Interviewer: What is the target, and where does the binder sit?

Designer: It is a Dabb family protein from the Terrabacteria group, possibly just one domain. The binder, a nanobody, is modelled against a mostly helical patch bordered by strands. Every structure and change in binding here is a computed prediction, not a laboratory measurement.

Interviewer: The target sequence is: MVRHVALFRWKDGTTAADVSRVEEGLRPLPSQIPCIRAYRFGRDLGIQEGNADFAVVADFEDEDGLRTYAEHPIHVAVVSERIRPLVRSREAIQYVIEDSD

The starting nanobody is: QVQLQESGGGLVQAGGSLRLSCTTSGFISSIKILSWFRQAPGEEREFVGAIFLYSGTTYYADSVKGRFTISRDNAKNTFYLQMNSLKTEDTAVYYCAAKNQFFGWFWDEDEYDYWGQGTQVTVSS

The two are predicted to dock like this:
């Protein structure tokens, strides 16, 4: 399986309501994009200075699933309308994880 | 190394049509996204549209949606911008750009690895 992790840092002035709109946009994606095998996201707990502000973790069977997700119109709409306007910086990594079997 | 060459620019009357071409050469197997940007005199360069080469999916800026279409010719390593119902505000230098990564902000010019030299489009009233 392939795991995709994205970390975001928000611009100054980003509100809790702004982040809630991001979460609302992300929450239905697993049911709307069948290639998503697992999908988790959340806000940083604020335990340590220097952390990113928000994370998205998405799992796929293979790279084809990952590319389908990346280019999917529903995902692109959430990113362009709700995430991009808030983002100061973005980091991402993709790596192989073992299947549950 | 990827090289991009735009062609097909020119003078056209408002309401007219024009097709731009972008020919790619070099290490073209690395390209994930091809896009068109434009820059009017004294303005910032702005996103026009993109095509994801894996899926063939296209995206357009709101200002051109429904009027412009991106397509490709698989045999010639050439991508097109079909511009219909042209307006005077479409007057700009048009650039082809290539991005080697499929994640990221494909509408942001800073994300693109290779650029053509541009072709002038002038829409007269």
């Amino acid at each position: 399986m392939v795991r995709h992790v994205a970390l975001f840092r928000w611009k100054d002035g980003t509100t809790a309501a702004d982040v809630s709109r991001v979460e609302e946009g992300l929450r239905p994606l697993p049911s709307q994009i069948p290639c998503i095998r697992a999908y988790r996201f959340g806000r940083d707990l604020g335990i340590q200075e220097g952390n990113a502000d928000f994370a998205v973790v998405a799992d796929f069977e293979d790279e084809d699933g990952l590319r389908t997700y990346a280019e999917h119109p529903i995902h692109v709409a959430v990113v362009s309308e709700r995430i991009r306007p808030l983002v100061r910086s973005r980091e991402a990594i993709q790596y192989v994880i073992e299947d549950s079997d | 190394q990827v090289q991009l060459q735009e062609s097909g620019g020119g003078l056209v009357q408002a309401g007219g049509s024009l097709r731009l071409s972008c020919t790619t050469s070099g290490f073209i197997s690395s390209i994930k996204i091809l896009s068109w940007f434009r820059q009017a005199p004294g303005e910032e360069r702005e996103f026009v549209g993109a095509i994801f080469l894996y899926s063939g999916t296209t995206y357009y800026a709101d200002s051109v949606k429904g009027r412009f279409t991106i397509s490709r010719d698989n045999a010639k390593n050439t991508f097109y911008l079909q511009m219909n119902s042209l307006k005077t505000e479409d007057t700009a230098v048009y650039y082809c750009a290539a991005k080697n990564q499929f994640f990221g902000w494909f509408w942001d010019e800073d994300e693109y690895d290779y650029w053509g030299q541009g072709t002038q489009v002038t829409v007269s009233s």

Numbering runs sequentially along each chain, with no antibody scheme. How do they meet?

Designer: The binder's CDR2 loop gathers around target Glu71, while CDR3 lays aromatic rings across a surface including target Leu66, Ala70 and Val79. Each variant is compared with the current lead, initially this design.

Interviewer: Binder Phe52 rests against target Glu71, and binder Phe102 against target Leu66, Arg67 and Ala70. Does predicted binding rise after F52L+F102H?

Designer: No, it falls. Leu52 still meets Glu71, and His102 hydrogen-bonds to Arg67 but leaves Leu66 and Ala70. Lost nonpolar contact may be the cost, though either change could be responsible.

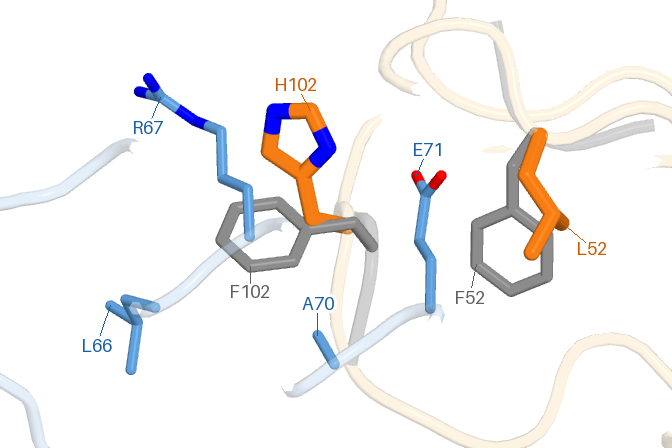
F52L+F102H beside target Leu66, Arg67, Ala70 and Glu71, with old side chains gray, new ones orange and target residues blue. Only one of the repeated predictions is pictured each time, with dashes for its possible hydrogen bonds; the text counts only contacts that most of the models share.

Interviewer: If F52R, replacing that ring beside target Glu71, were the only difference, would binding stay the same?

Designer: No, it is predicted to drop sharply. Arginine might seem a natural partner for glutamate, but no reliable arrangement of the complex emerges. Perhaps the position needs a nonpolar ring.

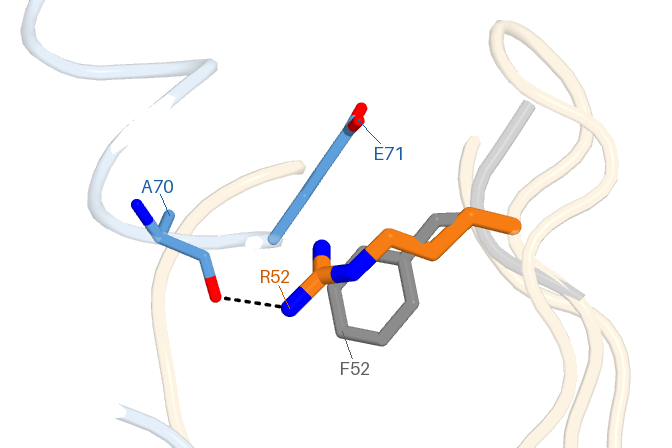
F52R with target Ala70 and Glu71.

Interviewer: Binder Phe102 covers target Leu66, Arg67 and Ala70, and binder Asp108 forms a salt bridge with target Arg84. I only have budget for improvements. Does F102L+D108T qualify?

Designer: It doesn't; predicted binding is flat. Leu102 trades Leu66 for target Glu71, and Thr108 only grazes Arg84. That suggests the salt bridge is dispensable, at least in this pairing.

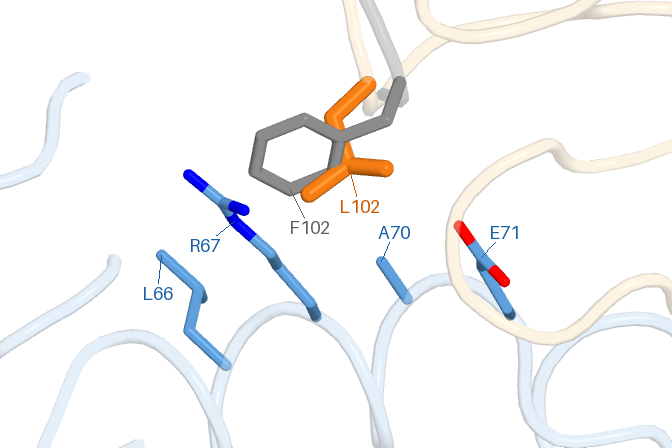
F102L with target Leu66, Arg67, Ala70 and Glu71.

Interviewer: Binder Tyr59 hydrogen-bonds to the target's Glu71 backbone and touches its Val76. Should we expect Y59R to improve things?

Designer: No, expect a decline. Arg59 keeps the backbone bond but lies against target Pro73 instead of Val76, and binder Trp107 loses target Arg84. The hydrogen bond alone apparently cannot replace tyrosine's fit.

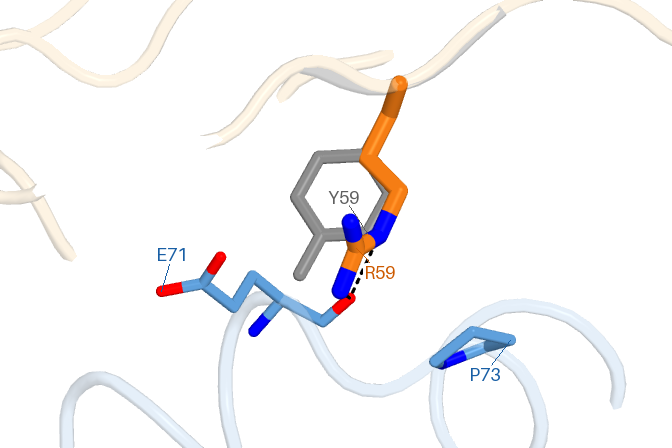
Y59R with target Glu71 and Pro73, the old binder laid onto the new pose.

Interviewer: Binder Tyr54 hydrogen-bonds to target Asp64 and leans on Arg67 and Glu71, while binder Phe106 touches target Val76. Does predicted binding rise after Y54A+F106I?

Designer: Yes, it rises, and this becomes the current lead. Ala54 keeps only Arg67, Ile106 has no persistent target contact, and binder Trp107 now reaches Val76. Less bulk may let the loops settle better, but neither change can take the credit alone.

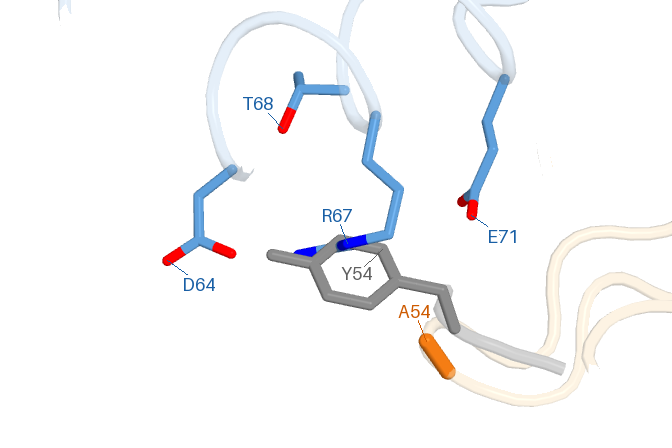
Y54A with target Asp64, Arg67, Thr68 and Glu71.

Interviewer: Binder Trp105 now nestles among target Phe8, Val79, Ile83, Arg84, Val87 and Arg90. With W105F as the only difference, would binding hold steady?

Designer: No, it is predicted to decrease. Phe105 loses Phe8 and Ile83 while keeping the rest. In this lead, the smaller ring probably fills the largely hydrophobic pocket less well.

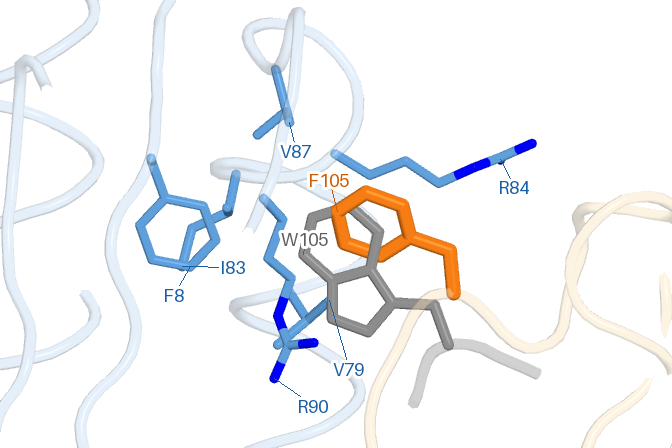
W105F with target Phe8, Val79, Ile83, Arg84, Val87 and Arg90.

Interviewer: Binder Ser55 hydrogen-bonds to target Glu71. Does S55R earn a place in my budget?

Designer: It doesn't; computed binding is about level. Arg55 forms salt bridges with target Asp64 and Glu71 and a hydrogen bond to Thr68, while binder Ala54 loses target Arg67. The cost of immobilizing arginine and stripping away its water may cancel the gains.

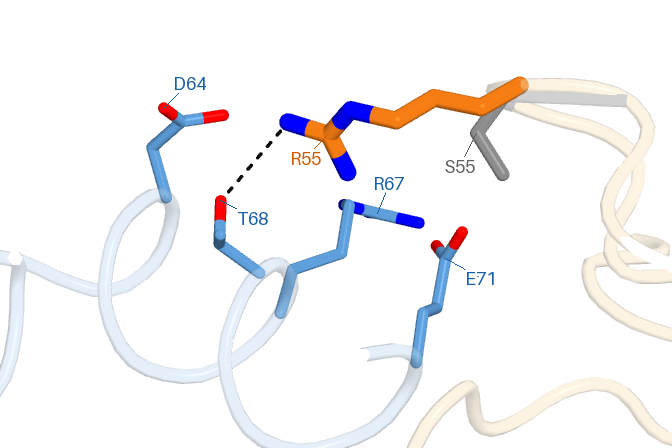
S55R with target Asp64, Arg67, Thr68 and Glu71.

Interviewer: Back to binder Trp105, in the pocket around target Val79 and Val87. If we introduce W105Y, should the binder improve?

Designer: No, expect a steep decline. The binder can no longer be placed with confidence, so there are no contacts to interpret. Burying a hydroxyl among nonpolar side chains is one plausible problem.

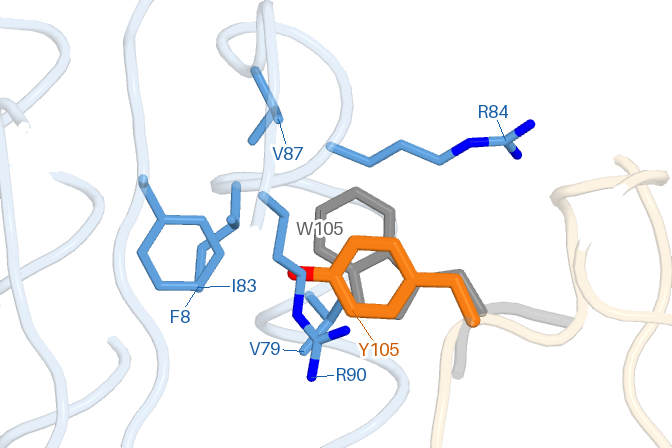
W105Y with target Phe8, Val79, Ile83 and Val87.

Interviewer: Binder Gln101 has no lasting target contact, while Trp105 occupies that pocket. Does modelled binding rise after Q101S+W105F?

Designer: No, it falls. Ser101 also lacks a steady partner, and Phe105 keeps target Phe8 this time but again loses Ile83. The decline resembles that of W105F alone, so the smaller ring is the likelier cause.

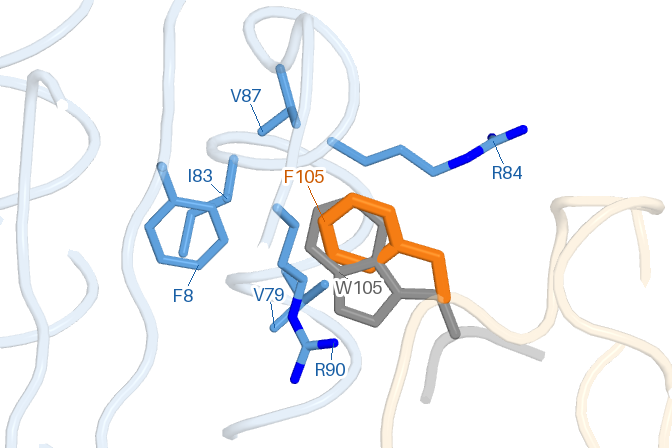
W105F with target Phe8, Ile83, Val87 and Arg90.

Interviewer: Binder Thr57 just brushes target Glu71, binder Phe103 contacts target His4, Leu66, Tyr69 and Ala70, and Trp105 still fills its pocket. Would T57N+F103L+W105F leave binding the same?

Designer: No, it is predicted to increase, and all three changes enter the current lead. Asn57 hydrogen-bonds to the Glu71 backbone, and binder Ser55 gains a backbone hydrogen bond with that residue. Leu103 touches target His4, Leu66 and Gln94, while Phe105 again lacks Phe8 and Ile83. Since W105F alone scores against the design, its companions presumably offset or accommodate it, though their effects cannot be separated.

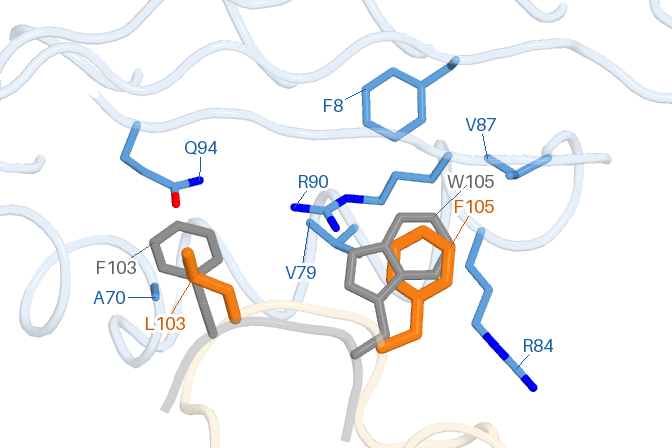
F103L+W105F with target Phe8, Ala70, Val79, Val87 and Gln94.

Interviewer: Binder Gln101 still has no regular partner on the target. Does Q101S alone qualify for the budget?

Designer: It qualifies; predicted binding goes up, and the change is kept. Ser101 makes no steady contact either, so contacts don't explain the gain. An effect on CDR3's shape is possible.

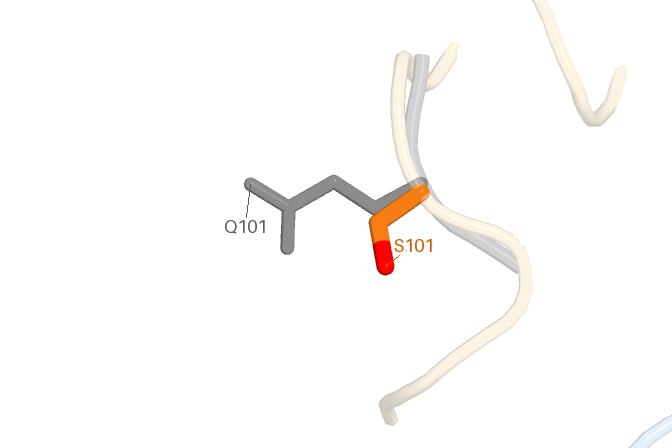
Q101S, with no target residue near enough to draw.

Interviewer: Binder Leu34, in CDR1, doesn't consistently touch the target. Should we expect improvement from L34V?

Designer: No, expect no meaningful change. Val34 stays out of the interface too, and the smaller hydrophobic residue seems tolerated. The current lead keeps leucine.

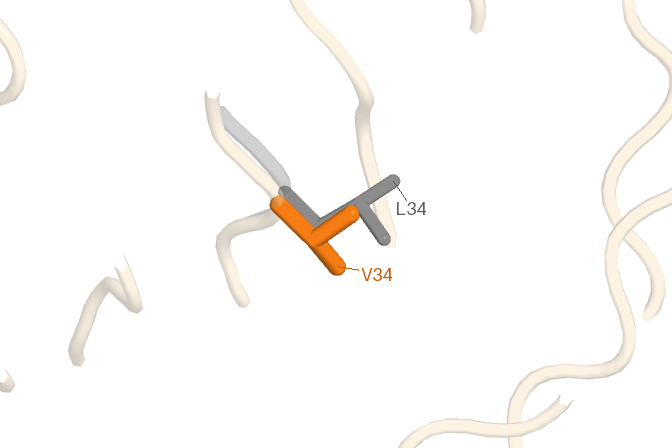
L34V, with no target residue close enough to show.

Interviewer: Binder Phe52 touches target Glu71, binder Ser55 hydrogen-bonds to it, and binder Phe102 covers target Leu66, Arg67 and Ala70. Does predicted binding rise after F52W+S55G+F102L?

Designer: No, it falls a long way. Trp52 adds target Val76, but Gly55 merely skims Arg67 and Glu71, and Leu102 loses Leu66. Binder Tyr59 also switches its hydrogen bond from the Glu71 backbone to target Ser80. Unravelling the bonds around Glu71 is a likely cause, though no single change is isolated.

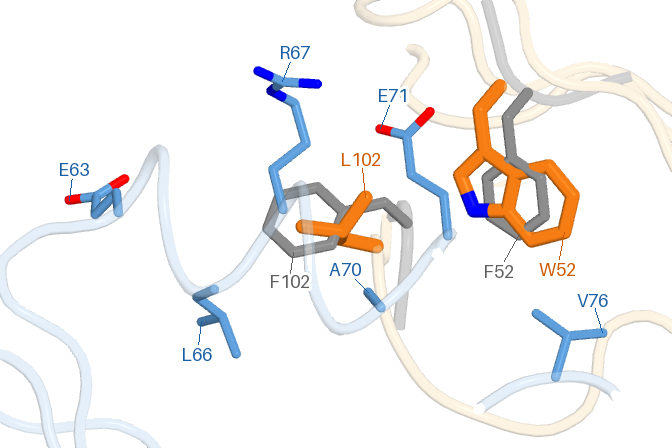
F52W+F102L with target Leu66, Arg67, Ala70, Glu71 and Val76.

Interviewer: Binder Ile28, in CDR1, has no stable target contact. If I28T were the only difference, would binding remain the same?

Designer: Yes, it is predicted to stay about the same, and the change isn't kept. Thr28 finds no steady partner either, so polarity here probably matters little.

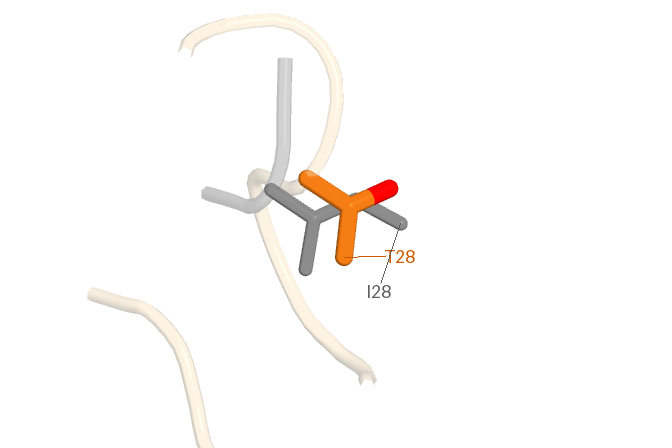
I28T, with no target residue within drawing range.

Interviewer: Binder Ile33 likewise lacks a consistent target contact. Is I33V worth the budget?

Designer: It is; computed binding goes up, and it joins the current lead. Val33 has no steady contact itself, but binder Ser55 now nestles against target Glu71. The smaller residue may help CDR2 settle, an indirect effect the contacts only suggest.

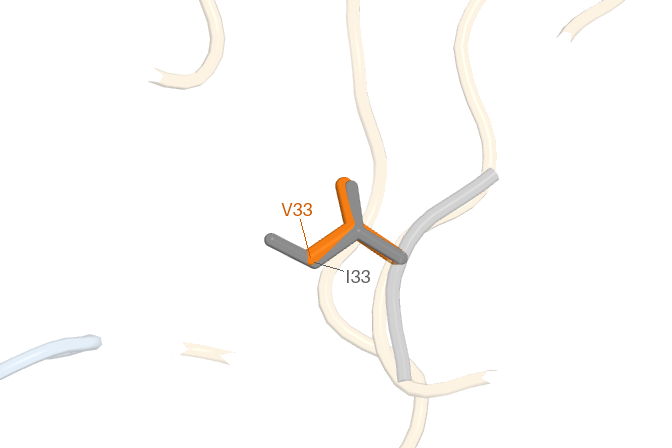
I33V, with no target residue near enough to appear.

Interviewer: Binder Phe52 meets target Glu71, and binder Tyr59 bonds to that residue's backbone while touching target Pro73 and Val76. Binder Phe105 contacts target Val79, Arg84, Val87 and Arg90. Should we expect F52V+Y59N+F105I to help?

Designer: No, expect a large decline, with no trustworthy placement of the binder. Removing these rings together probably strips too much contact surface from both loops, but the blame can't be divided.

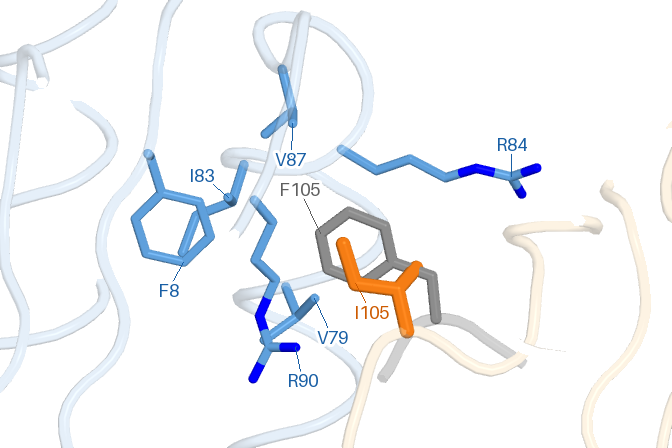
F105I with target Val79, Arg84, Val87 and Arg90.

Interviewer: Binder Leu34 remains outside the interface, and binder Asn57 hydrogen-bonds to the target's Glu71 backbone. Does predicted binding rise after L34V+N57Y?

Designer: No, it falls. Val34 still has no steady contact, and Tyr57 gives up the bond to lie against target Pro73 and Val76. Binder Tyr59 loses Pro73 and its own Glu71 bond, turning to target Ser80. Since L34V alone is roughly neutral in an earlier lead, Tyr57 displacing its neighbor is the likelier cause.

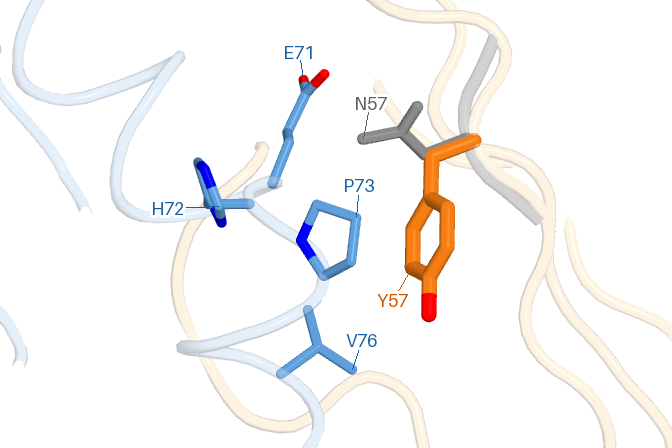
N57Y with target Glu71, His72, Pro73 and Val76.

Interviewer: Which design comes out best overall?

Designer: The one carrying I33V+Y54A+T57N+Q101S+F103L+W105F+F106I. It is predicted to bind far better than the start, with a confidently modelled interface.

Its sequence is: QVQLQESGGGLVQAGGSLRLSCTTSGFISSIKVLSWFRQAPGEEREFVGAIFLASGNTYYADSVKGRFTISRDNAKNTFYLQMNSLKTEDTAVYYCAAKNSFLGFIWDEDEYDYWGQGTQVTVSS

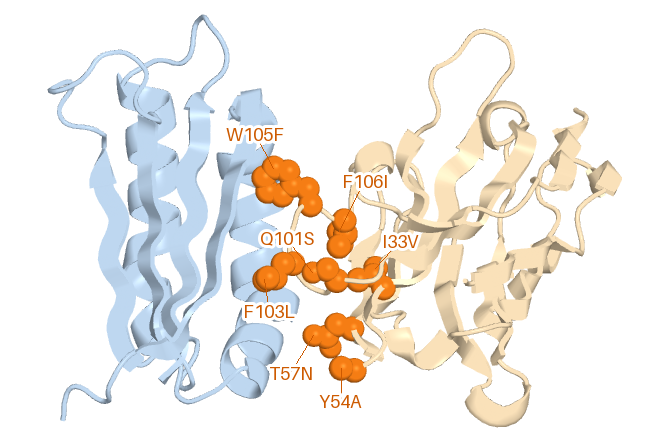
The final complex, with the target pale blue, the binder pale orange and side chains that differ from the start as orange spheres.

Interviewer: What does this target want from a binder?

Designer: The predictions favor hydrogen bonds around target Glu71, including its backbone, from small polar Ser55 and Asn57 and from Tyr59 on the binder, with Phe52 alongside. They also favor hydrophobic side chains in CDR3: Phe102 over target Leu66, Arg67 and Ala70, Leu103 by target Leu66 and Gln94, and Trp107 along target Val76 to Arg84. Binder position 105 suits a ring without a hydroxyl, with tryptophan preferred in a direct comparison and phenylalanine workable alongside Asn57 and Leu103.

Smaller residues at binder positions 33 and 101 are favored despite having no steady target contact, as is trimming 54 and 106 together. Salt bridges seem to count for less, whether added at 55 or retained at Asp108. The predictions argue against arginine at 52 or 59, tyrosine at 105 and probably 57, removing several interface rings at once, and combinations that break the binder's hydrogen bonds to target Glu71.